The binder covers a patch of the 23S rRNA methyltransferase RlmB from Clostridiaceae where strands, loops and helices meet. The strands supply a tryptophan and a phenylalanine, and the surrounding loops and helices carry both acidic and basic side chains.

Target sequence: MTDQLEGRNPVLEAIRSERKIIEIYLVESTRGKGVDEIKSLAVKRKIPLKKVSKEMMNKMAQNRNHQGVLAKVESYRYREYDEVVENALLVKENPLVILLDGIEDPHNLGSIIRSAEVFGASAVIIPKNRAAGVTPTVARIASGALEHVPVVQVVNITETIKNLKSKNFWIAGGDGGSRQMLHQQDLKGPVGLVVGSEGKGISRLVKEHCDFLVRIPMAGKTGSLNASVAAGILLYEIFTQNDGKKEISR

Starting minibinder, 65 residues: WREEFAKFSPRSQELLRQAVEKGGTPQAAMEYVRRYQKENGYTPMGPAENLKAARIIEAYLRENQ

Co-folded model of the target and the binder:
């Protein structure tokens, strides 16, 4: 099975990550530092590189903003839950995983994957059903993060939460109705962060299995944040309390 | 682990002791702690305290089996 990556950053990150790349297409007139690096790395890795017309690229691409670069790659391979979580516990004192409940918009999924990678999450966990999966659209939006943060697909978020708890993760859910504000919470330790959809939030059953619900304090009159923005803020707070302390101290 | 256990409040020490007696495994003991806190309306332990409690329970059960 094959997927299609579009854009300079997704293709460059795929080459750097040793992902199996079947071939790369470049618009003949495409120039720039990123393009030069793609050419160099493709030669080094012996990846077939084909020059195509801009017209041909437009026909091949699903997105108008392909930046003159396209690659055919093996389809995204979800990582196994046990492997990812066991490795996270082995290599980090206080691992962070993020679980998505009801995120069906590919743009939100891609943005959350990007934020998760940037803030050092060990995994993004998604349900198989009633959720966005990792598609070429998601990969483009994630801008290379998929090559660094594993995405794990599970059947049941509730059962996954129970398993994480048995491995001593503390499960926090984002909930605008919570009386407990994000910045007032001590979030140092292994954390599973649950994020829900914009309007519905985290489902009732999943909420009942969270150890704690936190609210992002807001000053405005608008009732909720975009799901990916909320996830980014929550991820950032946990990061700054754990790994980010080291970065700040540098 | 004995030093870390001593740092818990007397109420928390008693809860951990009960959890060990009723649990039989580290996972079951920690489930007891979480259930007890939820049923009694307590704010749950934060992530760091949760991990310390779990490590104390694991060490105790290992030494006494």
């Amino acid at each position: 099975m094959t997927d299609q990556l579009e854009g300079r950053n997704p293709v460059l990150e795929a080459i750097r990550s040793e992902r199996k790349i079947i071939e790369i297409y470049l618009v003949e007139s495409t120039r720039g530092k990123g393009v030069d690096e793609i050419k160099s790395l493709a030669v080094k890795r012996k990846i077939p590189l084909k020059k195509v017309s801009k017209e041909m690229m437009n026909k091949m691409a699903q997105n108008r903003n392909h930046q003159g670069v396209l690659a055919k790659v093996e389809s995204y391979r979800y990582r196994e839950y046990d492997e990812v979580v066991e490795n996270a516990l082995l290599v980090k004192e206080n691992p962070l995983v993020i679980l998505l409940d009801g995120i069906e918009d590919p743009h939100n999924l891609g943005s959350i994957i990007r934020s998760a990678e940037v803030f050092g999450a060990s995994a993004v966990i998604i349900p198989k059903n009633r959720a966005a999966g990792v598609t070429p659209t998601v990969a483009r939006i994630a801008s290379g993060a998929l090559e660094h943060v594993p995405v794990v697909q599970v059947v049941n978020i509730t059962e996954t939460i129970k398993n994480l708890k048995s491995k001593n993760f503390w499960i926090a859910g984002g909930d605008g109705g919570s009386r407990q504000m994000l910045h007032q919470q001590d979030l140092k330790g292994p954390v599973g962060l649950v994020v829900g959809s914009e309007g519905k939030g985290i489902s009732r059953l999943v909420k009942e299995h969270c150890d704690f619900l936190v609210r992002i304090p807001m000053a405005g009159k608008t009732g909720s944040l975009n799901a990916s923005v909320a996830a980014g803020i929550l991820l950032y707070e946990i990061f700054t309390q754990n790994d980010g302390k080291k970065e700040i101290s540098r | 682990w004995r030093e870390e256990f001593a740092k818990f409040s007397p109420r928390s020490q008693e809860l951990l002791r009960q959890a060990v007696e009723k649990g039989g495994t580290p996972q079951a003991a920690m489930e007891y702690v979480r259930r007890y806190q939820k049923e009694n309306g307590y704010t749950p332990m934060g992530p760091a305290e949760n991990l310390k409690a779990a490590r104390i329970i694991e060490a105790y059960l290992r030494e006494n089996q």

All structures and changes in binding described here are computed, not measured in an experiment. Each step alters the working design, meaning the best one so far, and is judged against it.

## Step 1: Pro47Gln

Q: Binder Pro47 sits at the start of helix 4, and its contacts are unknown because the starting design cannot be placed reliably on the target. What does Pro47Gln do?

A: Predicted binding is reduced, and Pro47 stays. The variant's placement is also uncertain, so contacts cannot explain the loss.

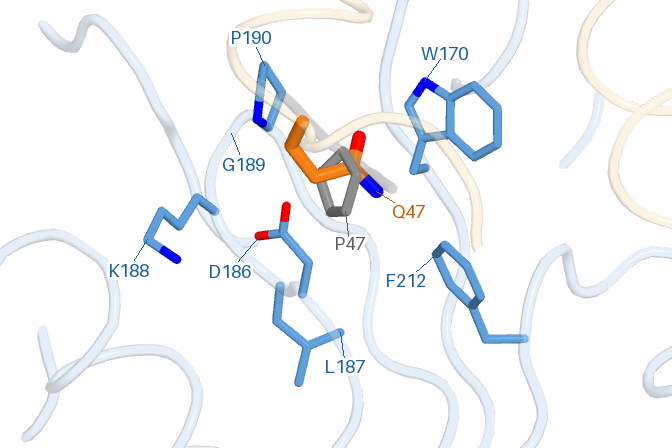
Pro47Gln near target Trp170, Asp186 and Phe212, with the old side chain gray, the new one orange and target residues blue. The close-ups each come from a single predicted structure, whose polar contacts are dashed; the text counts only contacts that most of the models share.

## Step 2: Arg34Lys and Pro47Val

Q: Binder Arg34, in helix 3, likewise has no known partner. What happens when Arg34Lys is combined with Pro47Val?

A: The pair underperforms in silico and is dropped. Lysine keeps the positive charge and valine is nonpolar, but no dependable pose emerges, and neither substitution can be blamed alone.

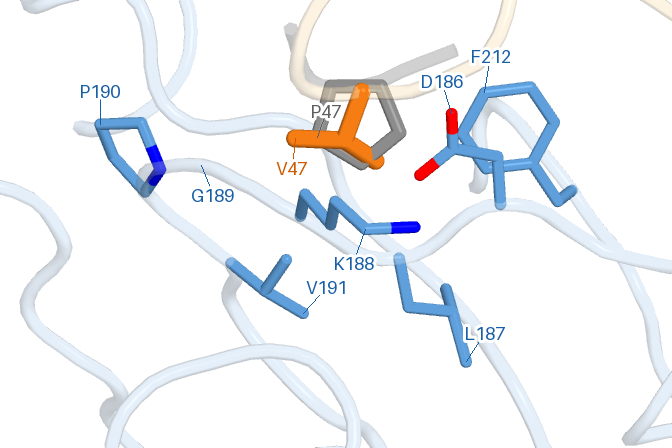
Pro47Val with target residues Asp186 to Val191 and Phe212.

## Step 3: Arg34His

Q: Arg34His replaces the same binder arginine, its contacts undefined, with a shorter, mostly neutral side chain. How does it fare?

A: The variant is a poorer predicted binder, so Arg34 remains. Lost reach or charge may matter, though there is no trustworthy complex to check this against.

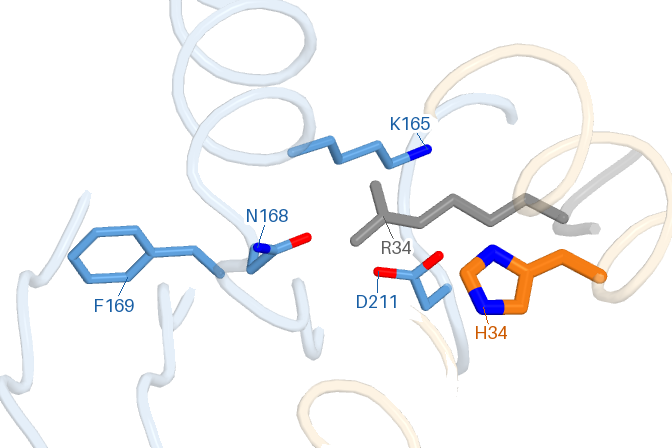
Arg34His with target Lys165, Asn168, Phe169 and Asp211.

## Step 4: Pro47Leu

Q: With the partners of binder Pro47 unresolved, what comes of the larger hydrophobic side chain of Pro47Leu?

A: The modelled interaction gets weaker, and the starting design stands. The pose remains unsettled. Proline often suits the first turn of a helix, which could be why glutamine and leucine both fall short.

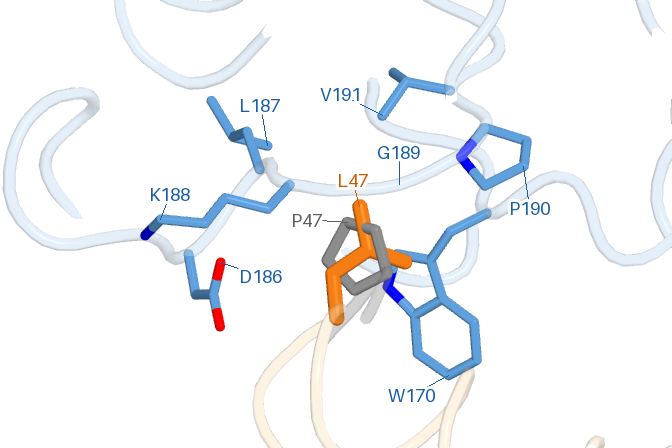
Pro47Leu with target Trp170 and residues Asp186 to Val191.

## Step 5: Pro44Glu

Q: Binder Pro44 lies in the loop between helices 3 and 4, with no established contacts. What is the effect of Pro44Glu?

A: Predicted binding is improved, and this becomes the working design. The binder now takes a defined position, yet Glu44 makes no consistent contact with the target. Removing proline's rigid ring may let the loop arrange the flanking helices more suitably.

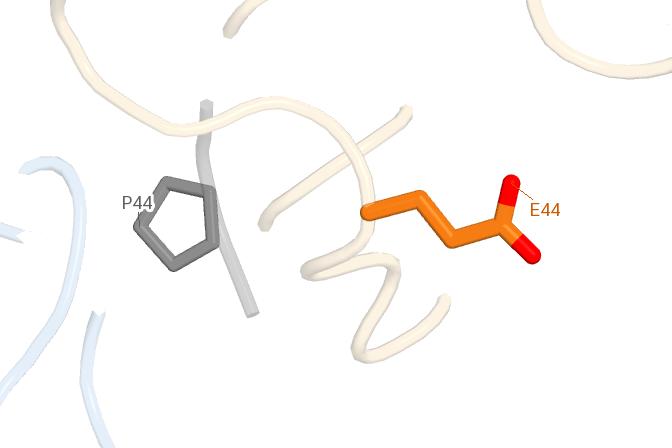
Pro44Glu, with the old binder laid onto the new pose and no target residue near enough to draw.

## Step 6: Ala48Pro

Q: In helix 4, the backbone of binder Ala48 hydrogen-bonds to the backbone of target Lys188. What follows from Ala48Pro?

A: The modelled interaction gets much weaker, so Ala48 is kept. The variant has no reliable placement. Proline lacks an amide hydrogen and cannot donate a backbone hydrogen bond, so it probably breaks this link and may also crowd the target loop.

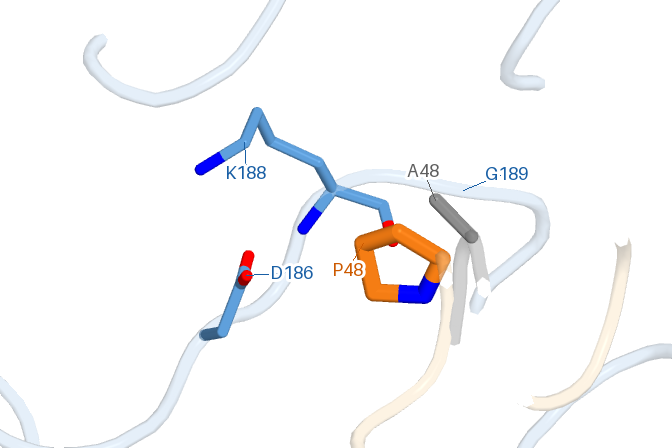
Ala48Pro with target Asp186, Lys188 and Gly189.

## Step 7: Gly46Glu

Q: Binder Gly46, in the loop just before helix 4, only grazes target Asp186. How does Gly46Glu perform?

A: It underperforms by a wide margin in silico and is discarded. The complex is no longer well defined. Glutamate would bring bulk and negative charge close to an aspartate, and the turn may also need glycine's backbone freedom.

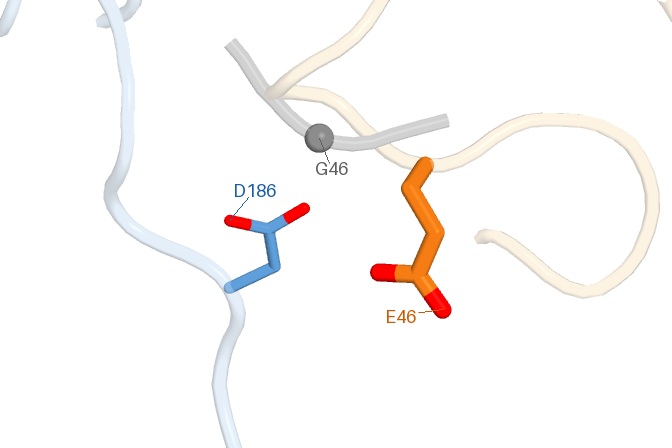
Gly46Glu beside target Asp186, with the variant laid onto the earlier design's pose.

## Step 8: Arg34Leu and Lys38Ala

Q: Binder Arg34 hydrogen-bonds to the backbone of target Lys165 and Phe169, rests against Lys165 and Trp170, and forms a salt bridge with Asp211. One turn along helix 3, binder Lys38 hydrogen-bonds to the backbone of target Glu208 and Cys210. What do Arg34Leu and Lys38Ala do together?

A: Predicted binding is greatly reduced, and both are rejected. No clear pose survives. Leucine and alanine side chains offer neither charge nor hydrogen-bond donors, which likely explains the loss, although this step cannot divide it between them.

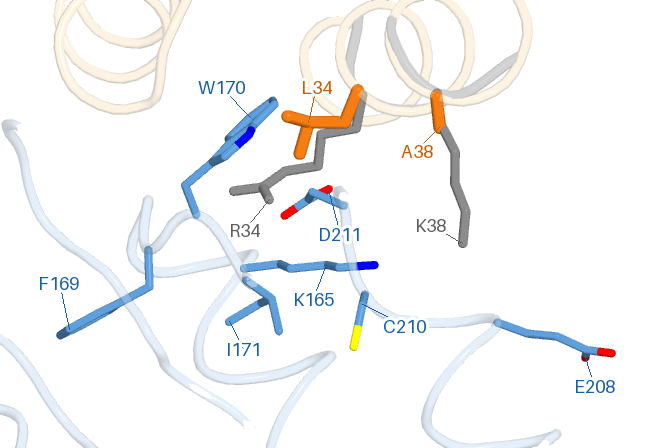
Arg34Leu and Lys38Ala laid onto the earlier design's pose, with target Lys165, Phe169, Trp170, Glu208, Cys210 and Asp211.

## Step 9: Glu44Gly

Q: Binder loop residue Glu44 has no lasting partner on the target. What happens when Glu44Gly removes its side chain?

A: The result is a better predicted binder, and Gly44 is carried forward. It has no regular target contact either, but binder Pro47 now meets target Phe212. With glutamate ahead of proline and glycine ahead of glutamate, loop flexibility plausibly helps helix 4 settle.

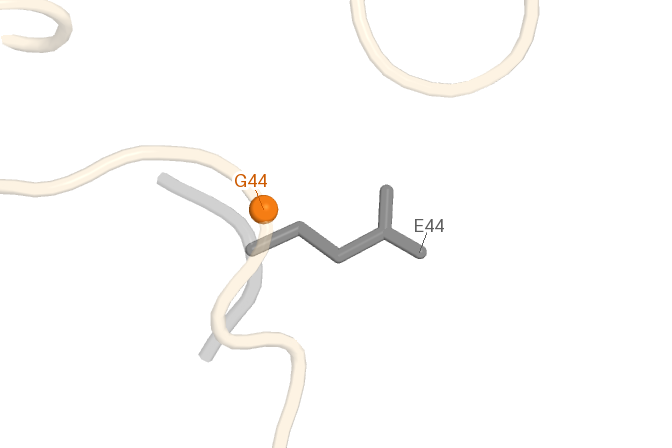
Glu44Gly, with no target residue close enough to show.

## Step 10: Pro47Met

Q: Binder Pro47 now nestles against target Trp170, Phe212, Val191 and the loop from Asp186 to Gly189. What does Pro47Met bring?

A: The modelled interaction gets weaker, leaving the working design as it is. Met47 keeps those partners except Val191 and adds a backbone hydrogen bond to Asp186. However, binder Ala48 loses its hydrogen bond with target Lys188, and binder Leu51 parts from target Asn168. These losses may outweigh the gain in this setting.

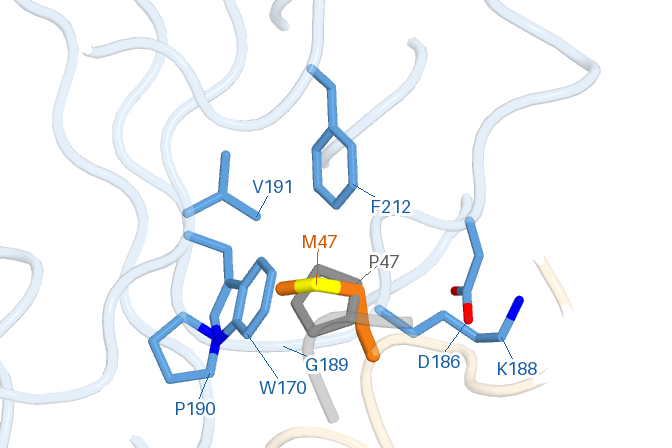
Pro47Met with target Trp170, Asp186, Lys188, Val191 and Phe212.

## Step 11: Gly41His and Pro47Met

Q: Binder Gly41, in the loop after helix 3, has no persistent target contact, while Pro47 lies against the target's aromatic rings and adjoining loop. How do Gly41His and Pro47Met fare together?

A: The pair outperforms the working design in silico, and both are adopted. Met47 makes the same contacts as in step 10, with the same losses nearby. Binder Gln27 now touches target Ser166, binder Lys38 gains a hydrogen bond to the backbone of target Lys207, and binder Glu49 is no longer close to the like charge of target Asp186.

Only His41 distinguishes this variant from that of step 10, so it makes the difference when Met47 is present. It holds no steady contact here and may act by reshaping the loop.

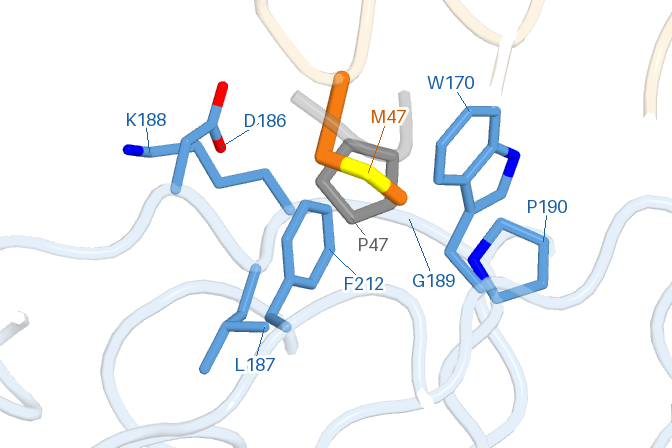
Pro47Met with target Trp170, residues Asp186 to Pro190, and Phe212.

## Step 12: Leu61Lys

Q: Binder Leu61, late in helix 4, does not consistently touch the target. What is the result of Leu61Lys?

A: It gives a far poorer predicted binder, so Leu61 stays. Lys61 finds no stable partner on the target, and binder Lys38 loses its bond to target Lys207. Leucine may help pack the binder's own helices, in which case a charge here could disturb the interface from a distance.

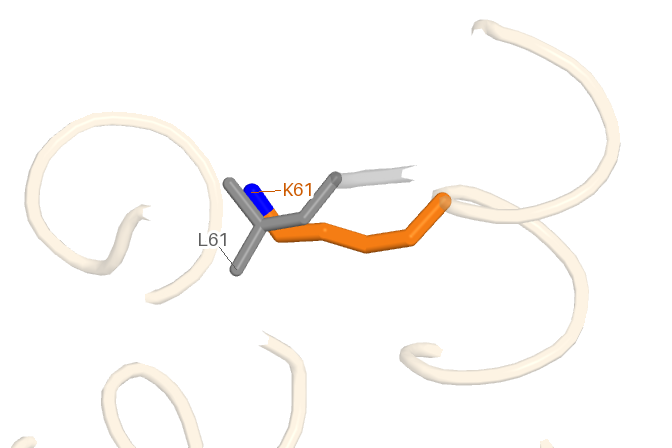
Leu61Lys, with no target residue within drawing range.

## Step 13: Leu51Glu

Q: Binder Leu51, in helix 4, leans on target Pro190. How does the design respond to Leu51Glu?

A: Predicted binding is sharply reduced, and Leu51 is retained. The binder can no longer be placed with confidence. A carboxylate is costly to strip of water and is probably a poor match for the nonpolar proline ring.

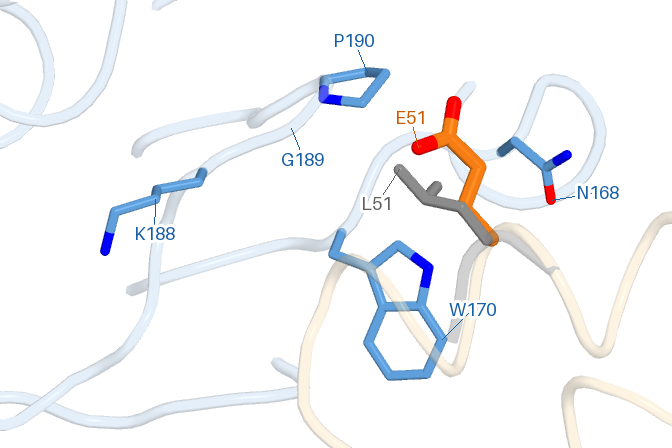
Leu51Glu laid onto the earlier design's pose, with target Asn168, Trp170 and Pro190.

## Step 14: Arg11Glu

Q: Binder Arg11, in helix 2, has no sustained contact with the target. What does the charge reversal Arg11Glu do?

A: The modelled interaction gets stronger, and Glu11 joins the working design. It has no sustained target contact either, so its contacts do not explain the gain. A shift in the binder's charge balance is one possibility.

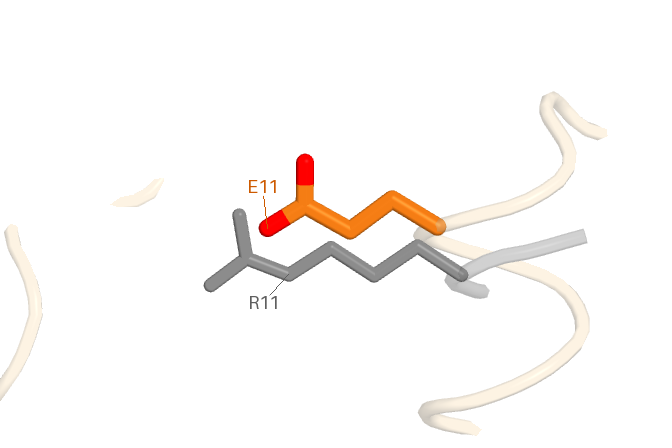
Arg11Glu, with no target residue near enough to appear.

## Step 15: Lys38Asn

Q: From helix 3, binder Lys38 hydrogen-bonds to the backbone of target Lys207, Glu208 and Cys210. What comes of Lys38Asn?

A: The variant underperforms heavily in silico, so Lys38 remains. Its pose is uncertain. Asparagine can donate hydrogen bonds, but it is short and neutral, and likely cannot engage these carbonyls as lysine's charged tip does.

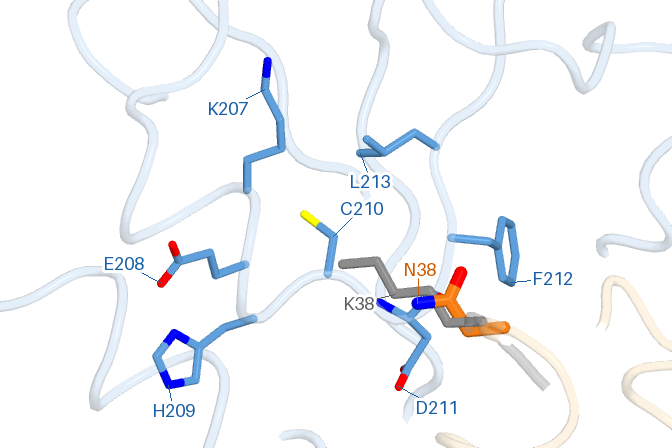
Lys38Asn with target residues Lys207 to Leu213.

## The resulting design

The best design overall comes from step 14 and is a far better predicted binder than the start. It carries Arg11Glu, Gly41His, Pro44Gly and Pro47Met.

Final sequence: WREEFAKFSPESQELLRQAVEKGGTPQAAMEYVRRYQKENHYTGMGMAENLKAARIIEAYLRENQ

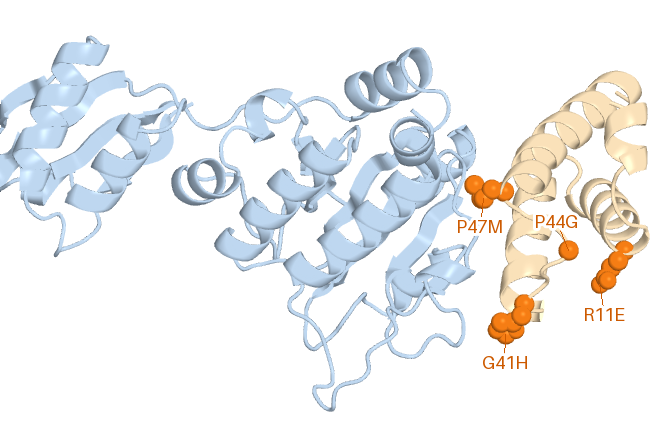
The whole final complex, with the target pale blue, the binder pale orange and side chains that differ from the start as orange spheres.

## What this target wants

The predictions favor long, positively charged hydrogen-bond donors on binder helix 3. Arg34 engages target Asp211 and the backbone of Lys165 and Phe169, while binder Lys38 reaches the target backbone at Lys207, Glu208 and Cys210.

They also favor uncharged, mostly nonpolar side chains over the target's rings. Binder Met30, Met47 and Asn50 cover target Trp170, Met47 also meets target Phe212, and binder Leu51 rests on target Pro190. Methionine at binder position 47 comes out ahead only alongside His41, which touches target Arg179 in the final model; without it, proline beats the alternatives tested.

Elsewhere in the binder, the predictions favor glycine at 44 and 46, alanine at 48, leucine at 61 and glutamate at 11. They argue against shortening or neutralizing Arg34 and Lys38, proline at 44 or 48, glutamate at 46 or 51, and lysine at 61.